# Editing a nanobody against an archaeal TGS domain-containing protein

The target was the TGS domain-containing protein from a Thermoplasmatales archaeon.

Target sequence: MKIQVKTLPENTIKEYSIQKSSTIEKLFKQMKLKPDAVIALRNNQPIPLTETLQENEEITIIKIASGG

Starting nanobody, numbered sequentially: EVQLQASGGGFVQPGGSLRLSCAASGAITNVLYMGWFRQAPGKEREFVSAIIDLFGPTHYYADSVKGRFTISRDNSKNTVYLQMNSLRAEDTATYYCAWELFTPGGVKTEYWGQGTQVTVSS

Modelled complex:
Amino acid sequence: MKIQVKTLPENTIKEYSIQKSSTIEKLFKQMKLKPDAVIALRNNQPIPLTETLQENEEITIIKIASGG
Amino acid sequence: EVQLQASGGGFVQPGGSLRLSCAASGAITNVLYMGWFRQAPGKEREFVSAIIDLFGPTHYYADSVKGRFTISRDNSKNTVYLQMNSLRAEDTATYYCAWELFTPGGVKTEYWGQGTQVTVSS
């Protein structure tokens, strides 16, 4: 299945192919992101690592700044 | 509907300073993102700086502008600013502001302003 991932602050969008019923945690592993370095949003609300992803949805990932 | 107006660009010598403003008008709700991008002729648009306000404001800068540019906001005026110091020739670009709002029900809305030209030349 495919999802759209928007990354902030850069405001870039990339498409990812993932297995059906994948969680946010599995997406982060595929993107090589550490869970404590980012926040995932769906519909402008934070979602937990156990949340299951849906076909063709957009997920927003916010990078936690270090020394911004 | 929201409209963004970017202003404050101009001509300045290397080492000089400019302050850009991005004023928002219209039906403004909860704001997630207020950011600045720039695009020089023949180049892709690049991220410059942003404020993201999810659990309080966090300020972000591209590596190329850290220590020289400062982003700030005035919520009473729905305006975000970019203070640009120690300007260099490579900072020459059209600067664009972009806001991303929350709406009830979680629908995101993204707005872009018109560009304001910054030219750094001796």
């Amino acid at each position: 299945m495919k999802i759209q991932v928007k990354t902030l602050p850069e405001n870039t969008i990339k498409e990812y192919s993932i297995q059906k019923s994948s969680t946010i945690e599995k997406l982060f592993k595929q993107m090589k992101l550490k869970p404590d370095a980012v926040i995932a949003l769906r519909n402008n609300q934070p979602i937990p690592l156990t949340e299951t992803l849906q076909e063709n949805e957009e997920i927003t990932i916010i990078k936690i700044a270090s020394g911004g | 509907e929201v409209q963004l107006q970017a202003s404050g660009g101009g001509f300045v010598q290397p080492g000089g300073s400019l302050r850009l403003s991005c004023a928002a008008s219209g039906a403004i709700t909860n704001v997630l993102y207020m950011g600045w991008f720039r695009q020089a002729p023949g180049k892709e648009r690049e991220f410059v700086s942003a404020i993201i306000d999810l659990f309080g404001p966090t300020h972000y800068y591209a590596d190329s502008v850290k220590g020289r540019f400062t982003i700030s906001r005035d919520n009473s005026k729905n305006t975000v600013y970019l203070q640009m110091n120690s300007l260099r020739a490579e900072d020459t670009a059209t600067y664009y502001c972009a806001w991303e709002l929350f709406t009830p029900g979680g629908v995101k809305t993204e707005y872009w302003g018109q560009g304001t030209q910054v030219t750094v030349s001796s």

Every structure and binding outcome here was predicted, and none was measured.

## Trial 1: T58R and E100D

With T58R in CDR2 and E100D in CDR3, predicted affinity improved over the starting design. Arg58 packed against target Ile64, where threonine had made no lasting contact. The shorter Asp100 kept the salt bridge to target Lys6 and added a hydrogen bond to target Asn44, although binder Leu54 left target Leu41. Either edit could have helped, and both entered the reference, the best design so far.

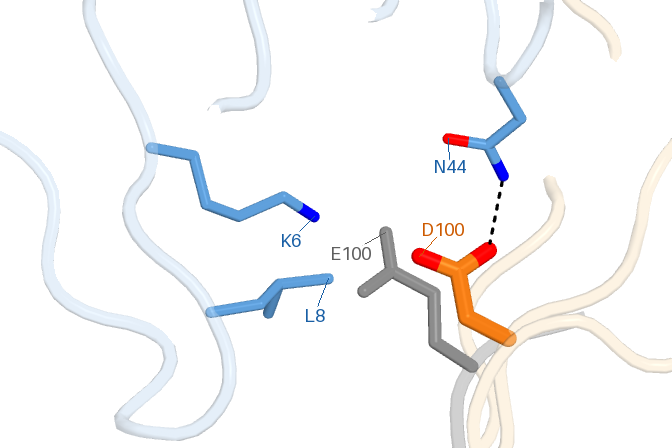
E100D near target Lys6, Leu8 and Asn44, with the old side chain gray, the new orange and the target blue. Dashes in these pictures mark polar contacts in a single prediction; the text counts only contacts that most of the models share.

## Trial 2: Y33H and G106A

In the Y33H/G106A variant, modelled recognition of the target was far poorer than in the reference, and no reliable pose emerged. In CDR1, Tyr33 had covered target Leu8 and Pro9 and hydrogen-bonded to the proline's backbone. A smaller, more polar histidine may fit there badly, though alanine could also have strained CDR3.

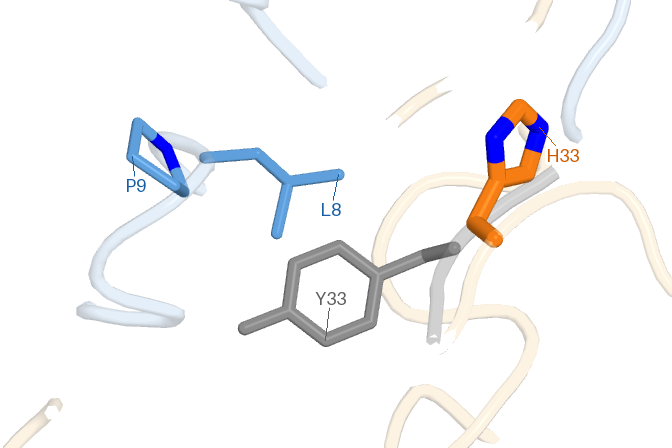
Y33H overlaid on the reference pose, beside target Leu8 and Pro9.

## Trial 3: L54F and K108L

Relative to the reference, L54F with K108L was predicted to bind better. In CDR2, Leu54 had reached only target Ile39, whereas the phenyl ring also covered Leu41, Pro46 and Ile62. In CDR3, Leu108 lay against target Lys6 and Thr60, where lysine had found no stable partner. Both plausibly buried more nonpolar surface, and both were carried forward. Binder Asp100 now hydrogen-bonded to target Asn11.

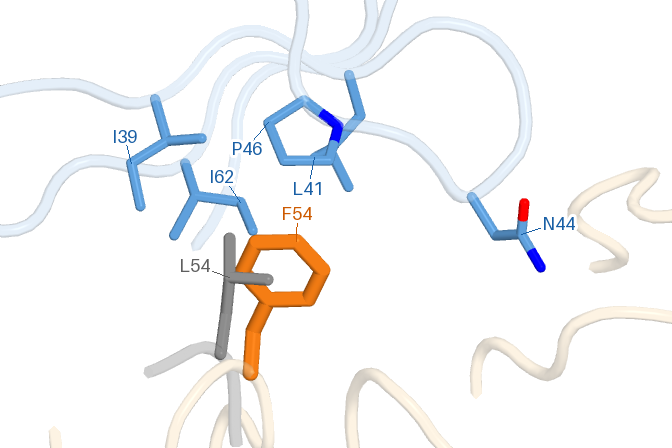
L54F among target Ile39, Leu41, Pro46 and Ile62.

## Trial 4: D100I and F102R

Computed affinity fell sharply with D100I and F102R, leaving no trustworthy pose. Isoleucine could not replace Asp100's polar bonds to target Lys6 and Asn11. Nearby in CDR3, a flexible cation replaced the ring that had rested on target Asn43 and Asn44. Either loss might have sufficed.

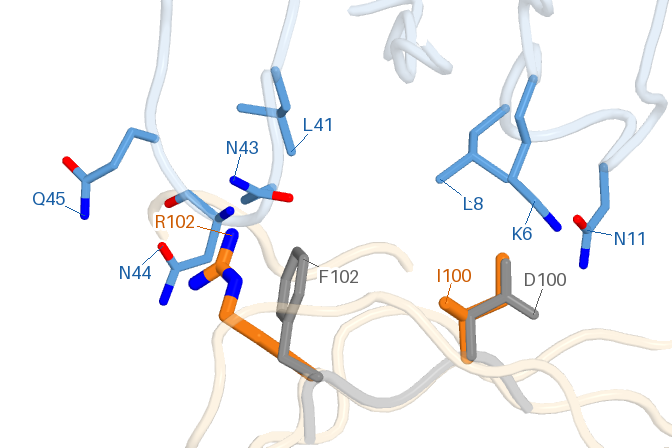
D100I and F102R overlaid on the reference pose, near target Lys6, Asn11, Asn43 and Asn44.

## Trial 5: I52L and D100G

In the I52L/D100G variant, predicted recognition was much poorer, and the binder could not be placed with confidence. Ile52 in CDR2 had fitted against target Leu8, Pro9 and Ile62, where leucine's different branching may matter. Glycine removed a carboxylate facing target Lys6 and perhaps loosened CDR3.

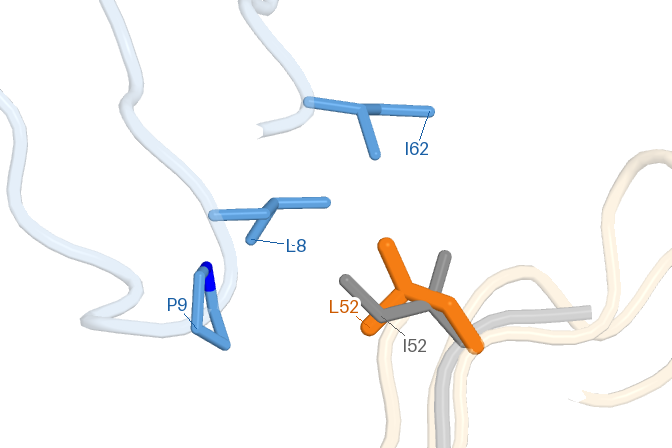
I52L overlaid on the reference pose, against target Leu8, Pro9 and Ile62.

## Trial 6: L32M and F102L

Against the reference, L32M with F102L was expected to bind far worse. Met32 in CDR1 lost the contact with target Leu8, and Leu102 kept target Asn44 but not Asn43. Binder Phe54 also came off target Ile39 and Pro46, suggesting that the disturbance spread to CDR2.

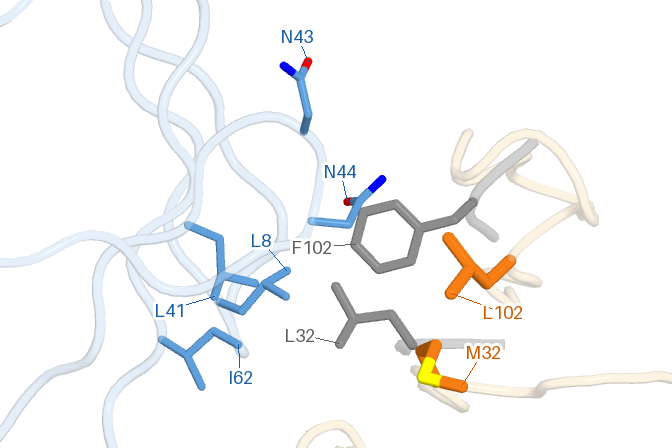
F102L and L32M with target Leu8, Asn43 and Asn44.

## Trial 7: G106P and L108E

Modelled affinity dropped steeply with G106P and L108E, both in CDR3. The pose shifted, neither new residue held the target, and binder Asp100 lost its salt bridge. Proline may have distorted the loop where glycine had grazed target Asn43 and Asn44, while glutamate gave up leucine's packing on target Lys6 and Thr60.

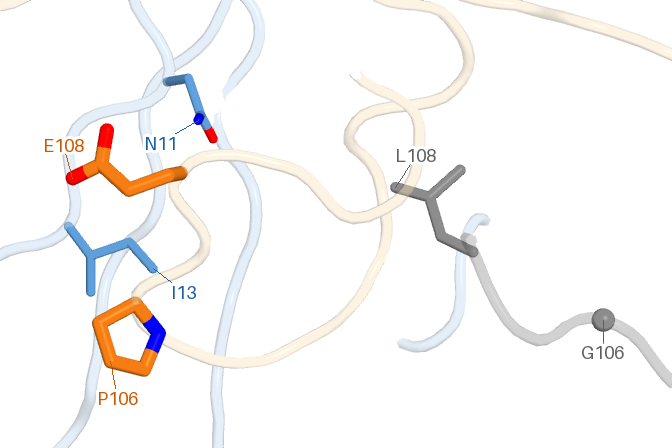
L108E and G106P, with the old binder overlaid on the new pose and target Asn11 and Ile13 drawn.

## Trial 8: R58I and F102W

In the R58I/F102W variant, predicted recognition was about equal to that of the reference, which stayed in place. Trp102 kept target Asn43 and Asn44, hydrogen-bonded to the latter and reached Leu41. However, Ile58 only brushed target Ile64, and binder Phe54 lost target Ile39. Gains and losses may have cancelled.

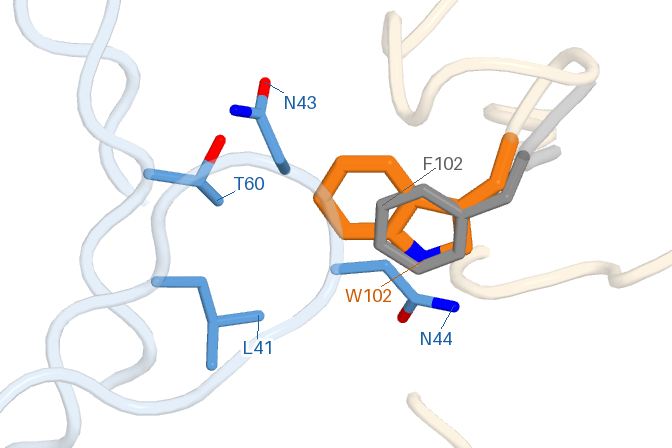
F102W beside target Leu41, Asn43, Asn44 and Thr60.

## Trial 9: Y33F and F55I

Relative to the reference, Y33F with F55I was predicted to bind worse. Phe33 preserved the packing on target Leu8, Pro9 and Asn11, but had no hydroxyl for the Pro9 backbone. In CDR2, Ile55 lost only a glancing contact with target Pro46, so the missing hydrogen bond seemed the likelier cause.

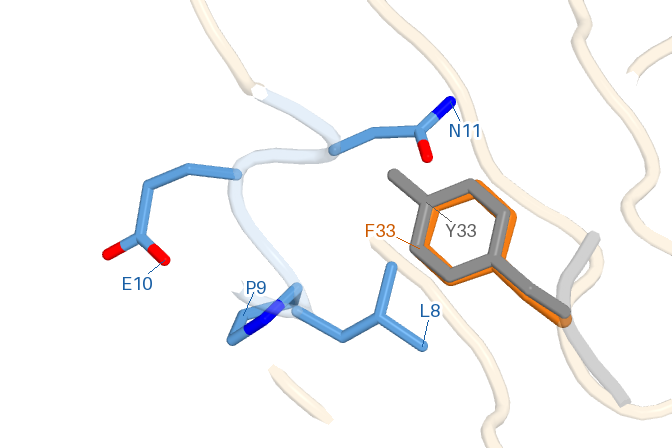
Y33F beside target Leu8, Pro9, Glu10 and Asn11.

## Trial 10: I52L and F102Q

Computed affinity was greatly diminished with I52L and F102Q. Leu52 held target Leu8 and Ile62 but lost Pro9. Gln102 hydrogen-bonded to target Asn44 but gave up the ring's packing on both asparagines. Apparently, a polar bond did not make up for the poorer fit at these two sites.

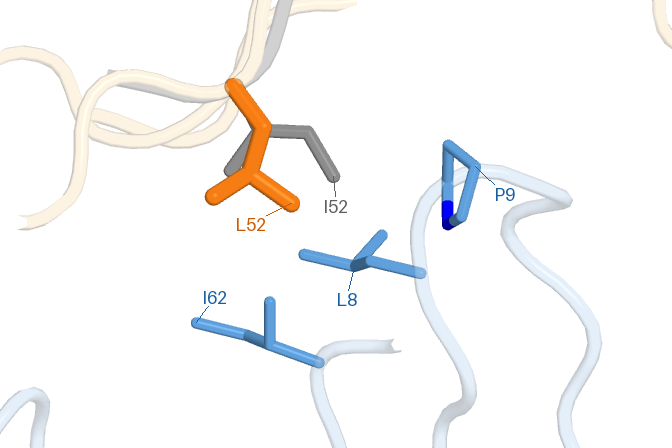
I52L against target Leu8, Pro9 and Ile62.

## Trial 11: F55I and F102L

In the F55I/F102L variant, modelled recognition was far poorer. Ile55 made no persistent contact, Leu102 scarcely reached target Asn44, and binder Asp100 lost its bond to target Asn11. The penalty had been smaller when F55I accompanied Y33F, which pointed to the ring at 102 as important.

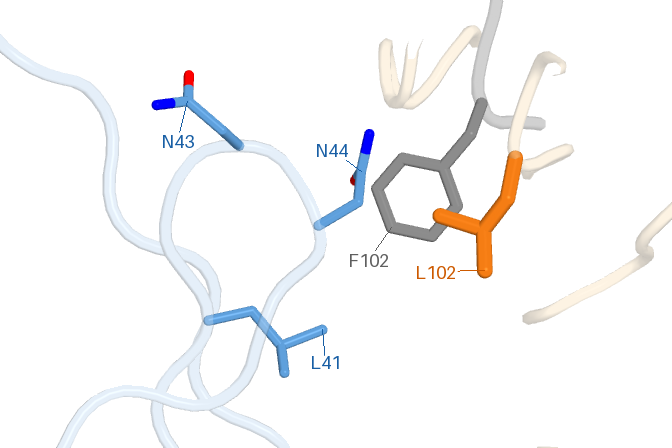
F102L beside target Leu41, Asn43 and Asn44.

## Trial 12: F55R and V107K

Compared with the reference, F55R with V107K was expected to bind better, and both edits were kept. Arg55 only skimmed target Pro46, as phenylalanine had, and Lys107 in CDR3 just reached target Asn43, where valine had no steady partner. Such marginal contacts did not explain the gain.

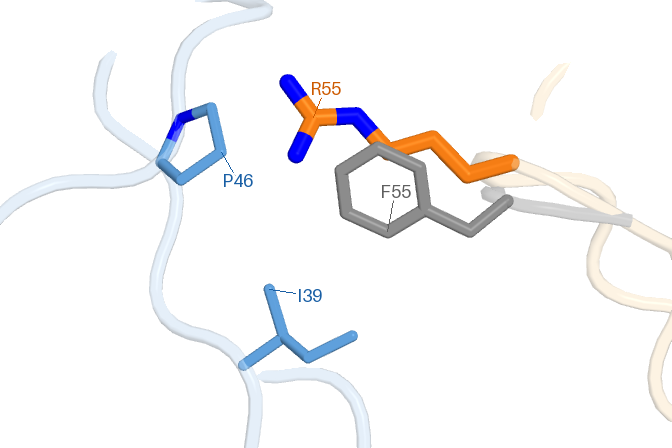
F55R near target Ile39 and Pro46.

## Trial 13: D100E and L108K

Predicted affinity fell far below the new reference with D100E and L108K, and no dependable pose remained. The longer acid may have fitted poorly between target Lys6 and Asn11, while Lys108 brought a like charge to where leucine had packed on that lysine. Both residues had been in the starting design, though, so the severity was hard to explain.

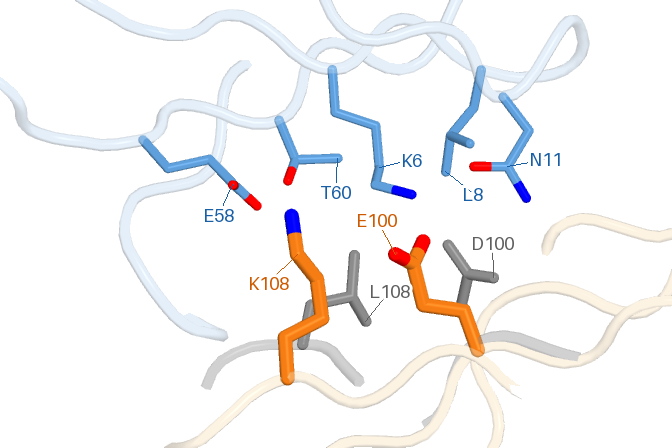
D100E and L108K overlaid on the reference pose, near target Lys6, Asn11 and Thr60.

## Trial 14: R55L and L108E

In the R55L/L108E variant, computed recognition was much poorer. Leu55 merely grazed target Ile39. Glu108 formed a salt bridge with target Lys6 but also approached target Glu58, and repulsion may have outweighed the new pairing. Binder Tyr33 and Asp100 both lost hold of target Asn11.

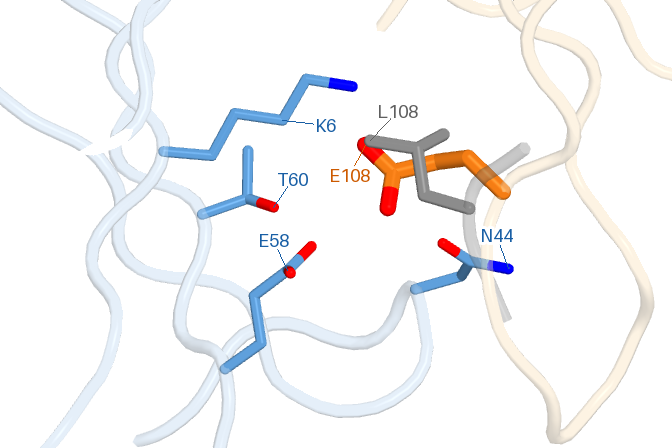
L108E among target Lys6, Glu58 and Thr60.

## Trial 15: R58W and F102N

Relative to the reference, R58W with F102N was predicted to bind far worse. Despite its bulk, Trp58 hardly met target Ile64, and the small Asn102 retained only target Asn44. Binder Leu108 and Glu110 both disengaged from target Lys6, suggesting a wider rearrangement of CDR3.

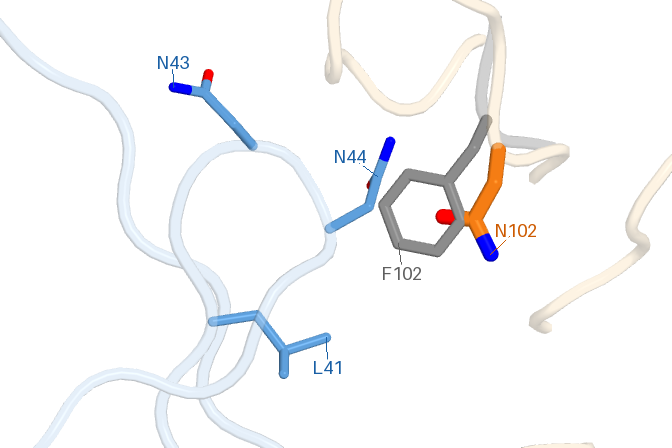
F102N beside target Leu41, Asn43 and Asn44.

## Trial 16: D100T and E110R

Modelled affinity dropped heavily with D100T and E110R, and the pose became uncertain. Both CDR3 acids had formed salt bridges with target Lys6. Replacing them with a neutral residue and a cation probably turned that attraction into repulsion.

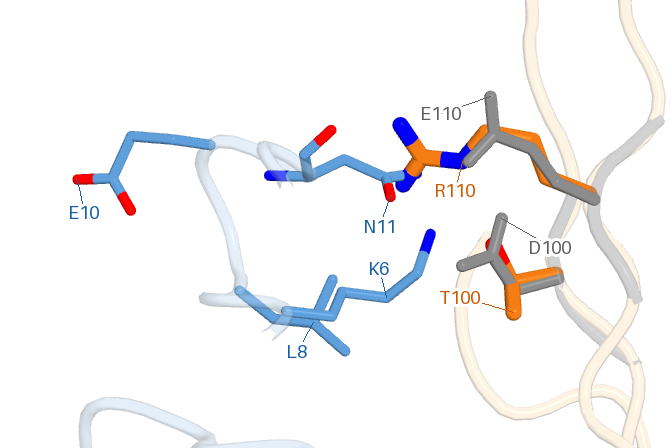
E110R and D100T overlaid on the reference pose, near target Lys6, Glu10 and Asn11.

## Trial 17: I52T and F54D

In the I52T/F54D variant, predicted recognition was far poorer, with no convincing pose. Ile52 and Phe54 had together covered target Leu8, Pro9, Ile39, Leu41, Pro46 and Ile62. Threonine offers less nonpolar surface, and burying aspartate against such residues would likely carry a large desolvation cost.

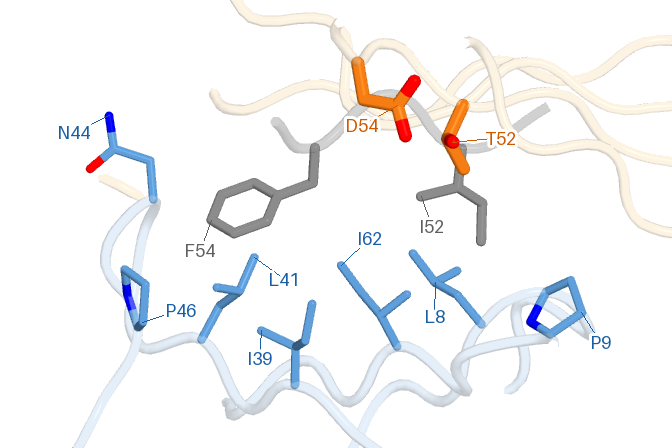
F54D and I52T overlaid on the reference pose, near target Leu8, Ile39, Leu41 and Ile62.

## The final design and what the target wants

The best design came from trial 12 and carried L54F, F55R, T58R, E100D, V107K and K108L. It was predicted to bind far better than the start, with a confidently modelled interface.

Final sequence: EVQLQASGGGFVQPGGSLRLSCAASGAITNVLYMGWFRQAPGKEREFVSAIIDFRGPRHYYADSVKGRFTISRDNSKNTVYLQMNSLRAEDTATYYCAWDLFTPGGKLTEYWGQGTQVTVSS

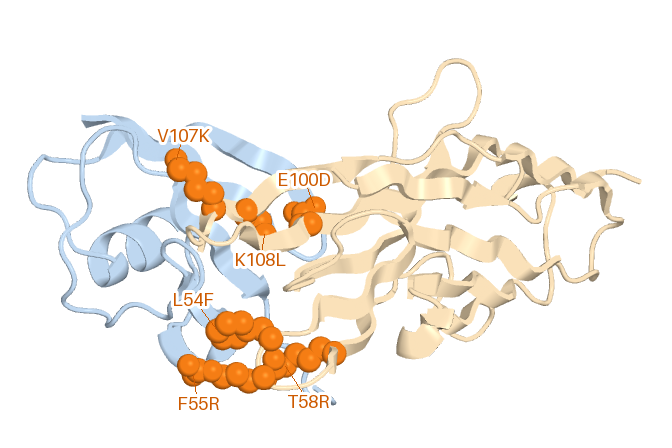
The final complex, with the target pale blue, the binder pale orange and side chains changed from the start as orange spheres.

Because edits came in pairs, preferences at single positions remain inferences. On the target's nonpolar surface, the predictions favored binder Leu32, Ile52 and Phe54, along with Tyr33, whose hydroxyl reached the backbone of target Pro9. Binder Arg58 covered target Ile64 more fully than the alternatives tried. Framework Phe37, Phe47 and Tyr60 also made contact but were never varied, and the roles of binder Arg55 and Lys107 stayed unclear.

In CDR3, the predictions favored surrounding target Lys6 with a short acid at 100, another acid at 110 and a nonpolar leucine at 108. They also favored an aromatic ring at 102, phenylalanine or tryptophan, against target Asn43 and Asn44. They disfavored removing those acids, placing either charge at 108, losing the ring at 102, replacing Tyr33 or Ile52 even conservatively, and bringing polar side chains to 52 and 54.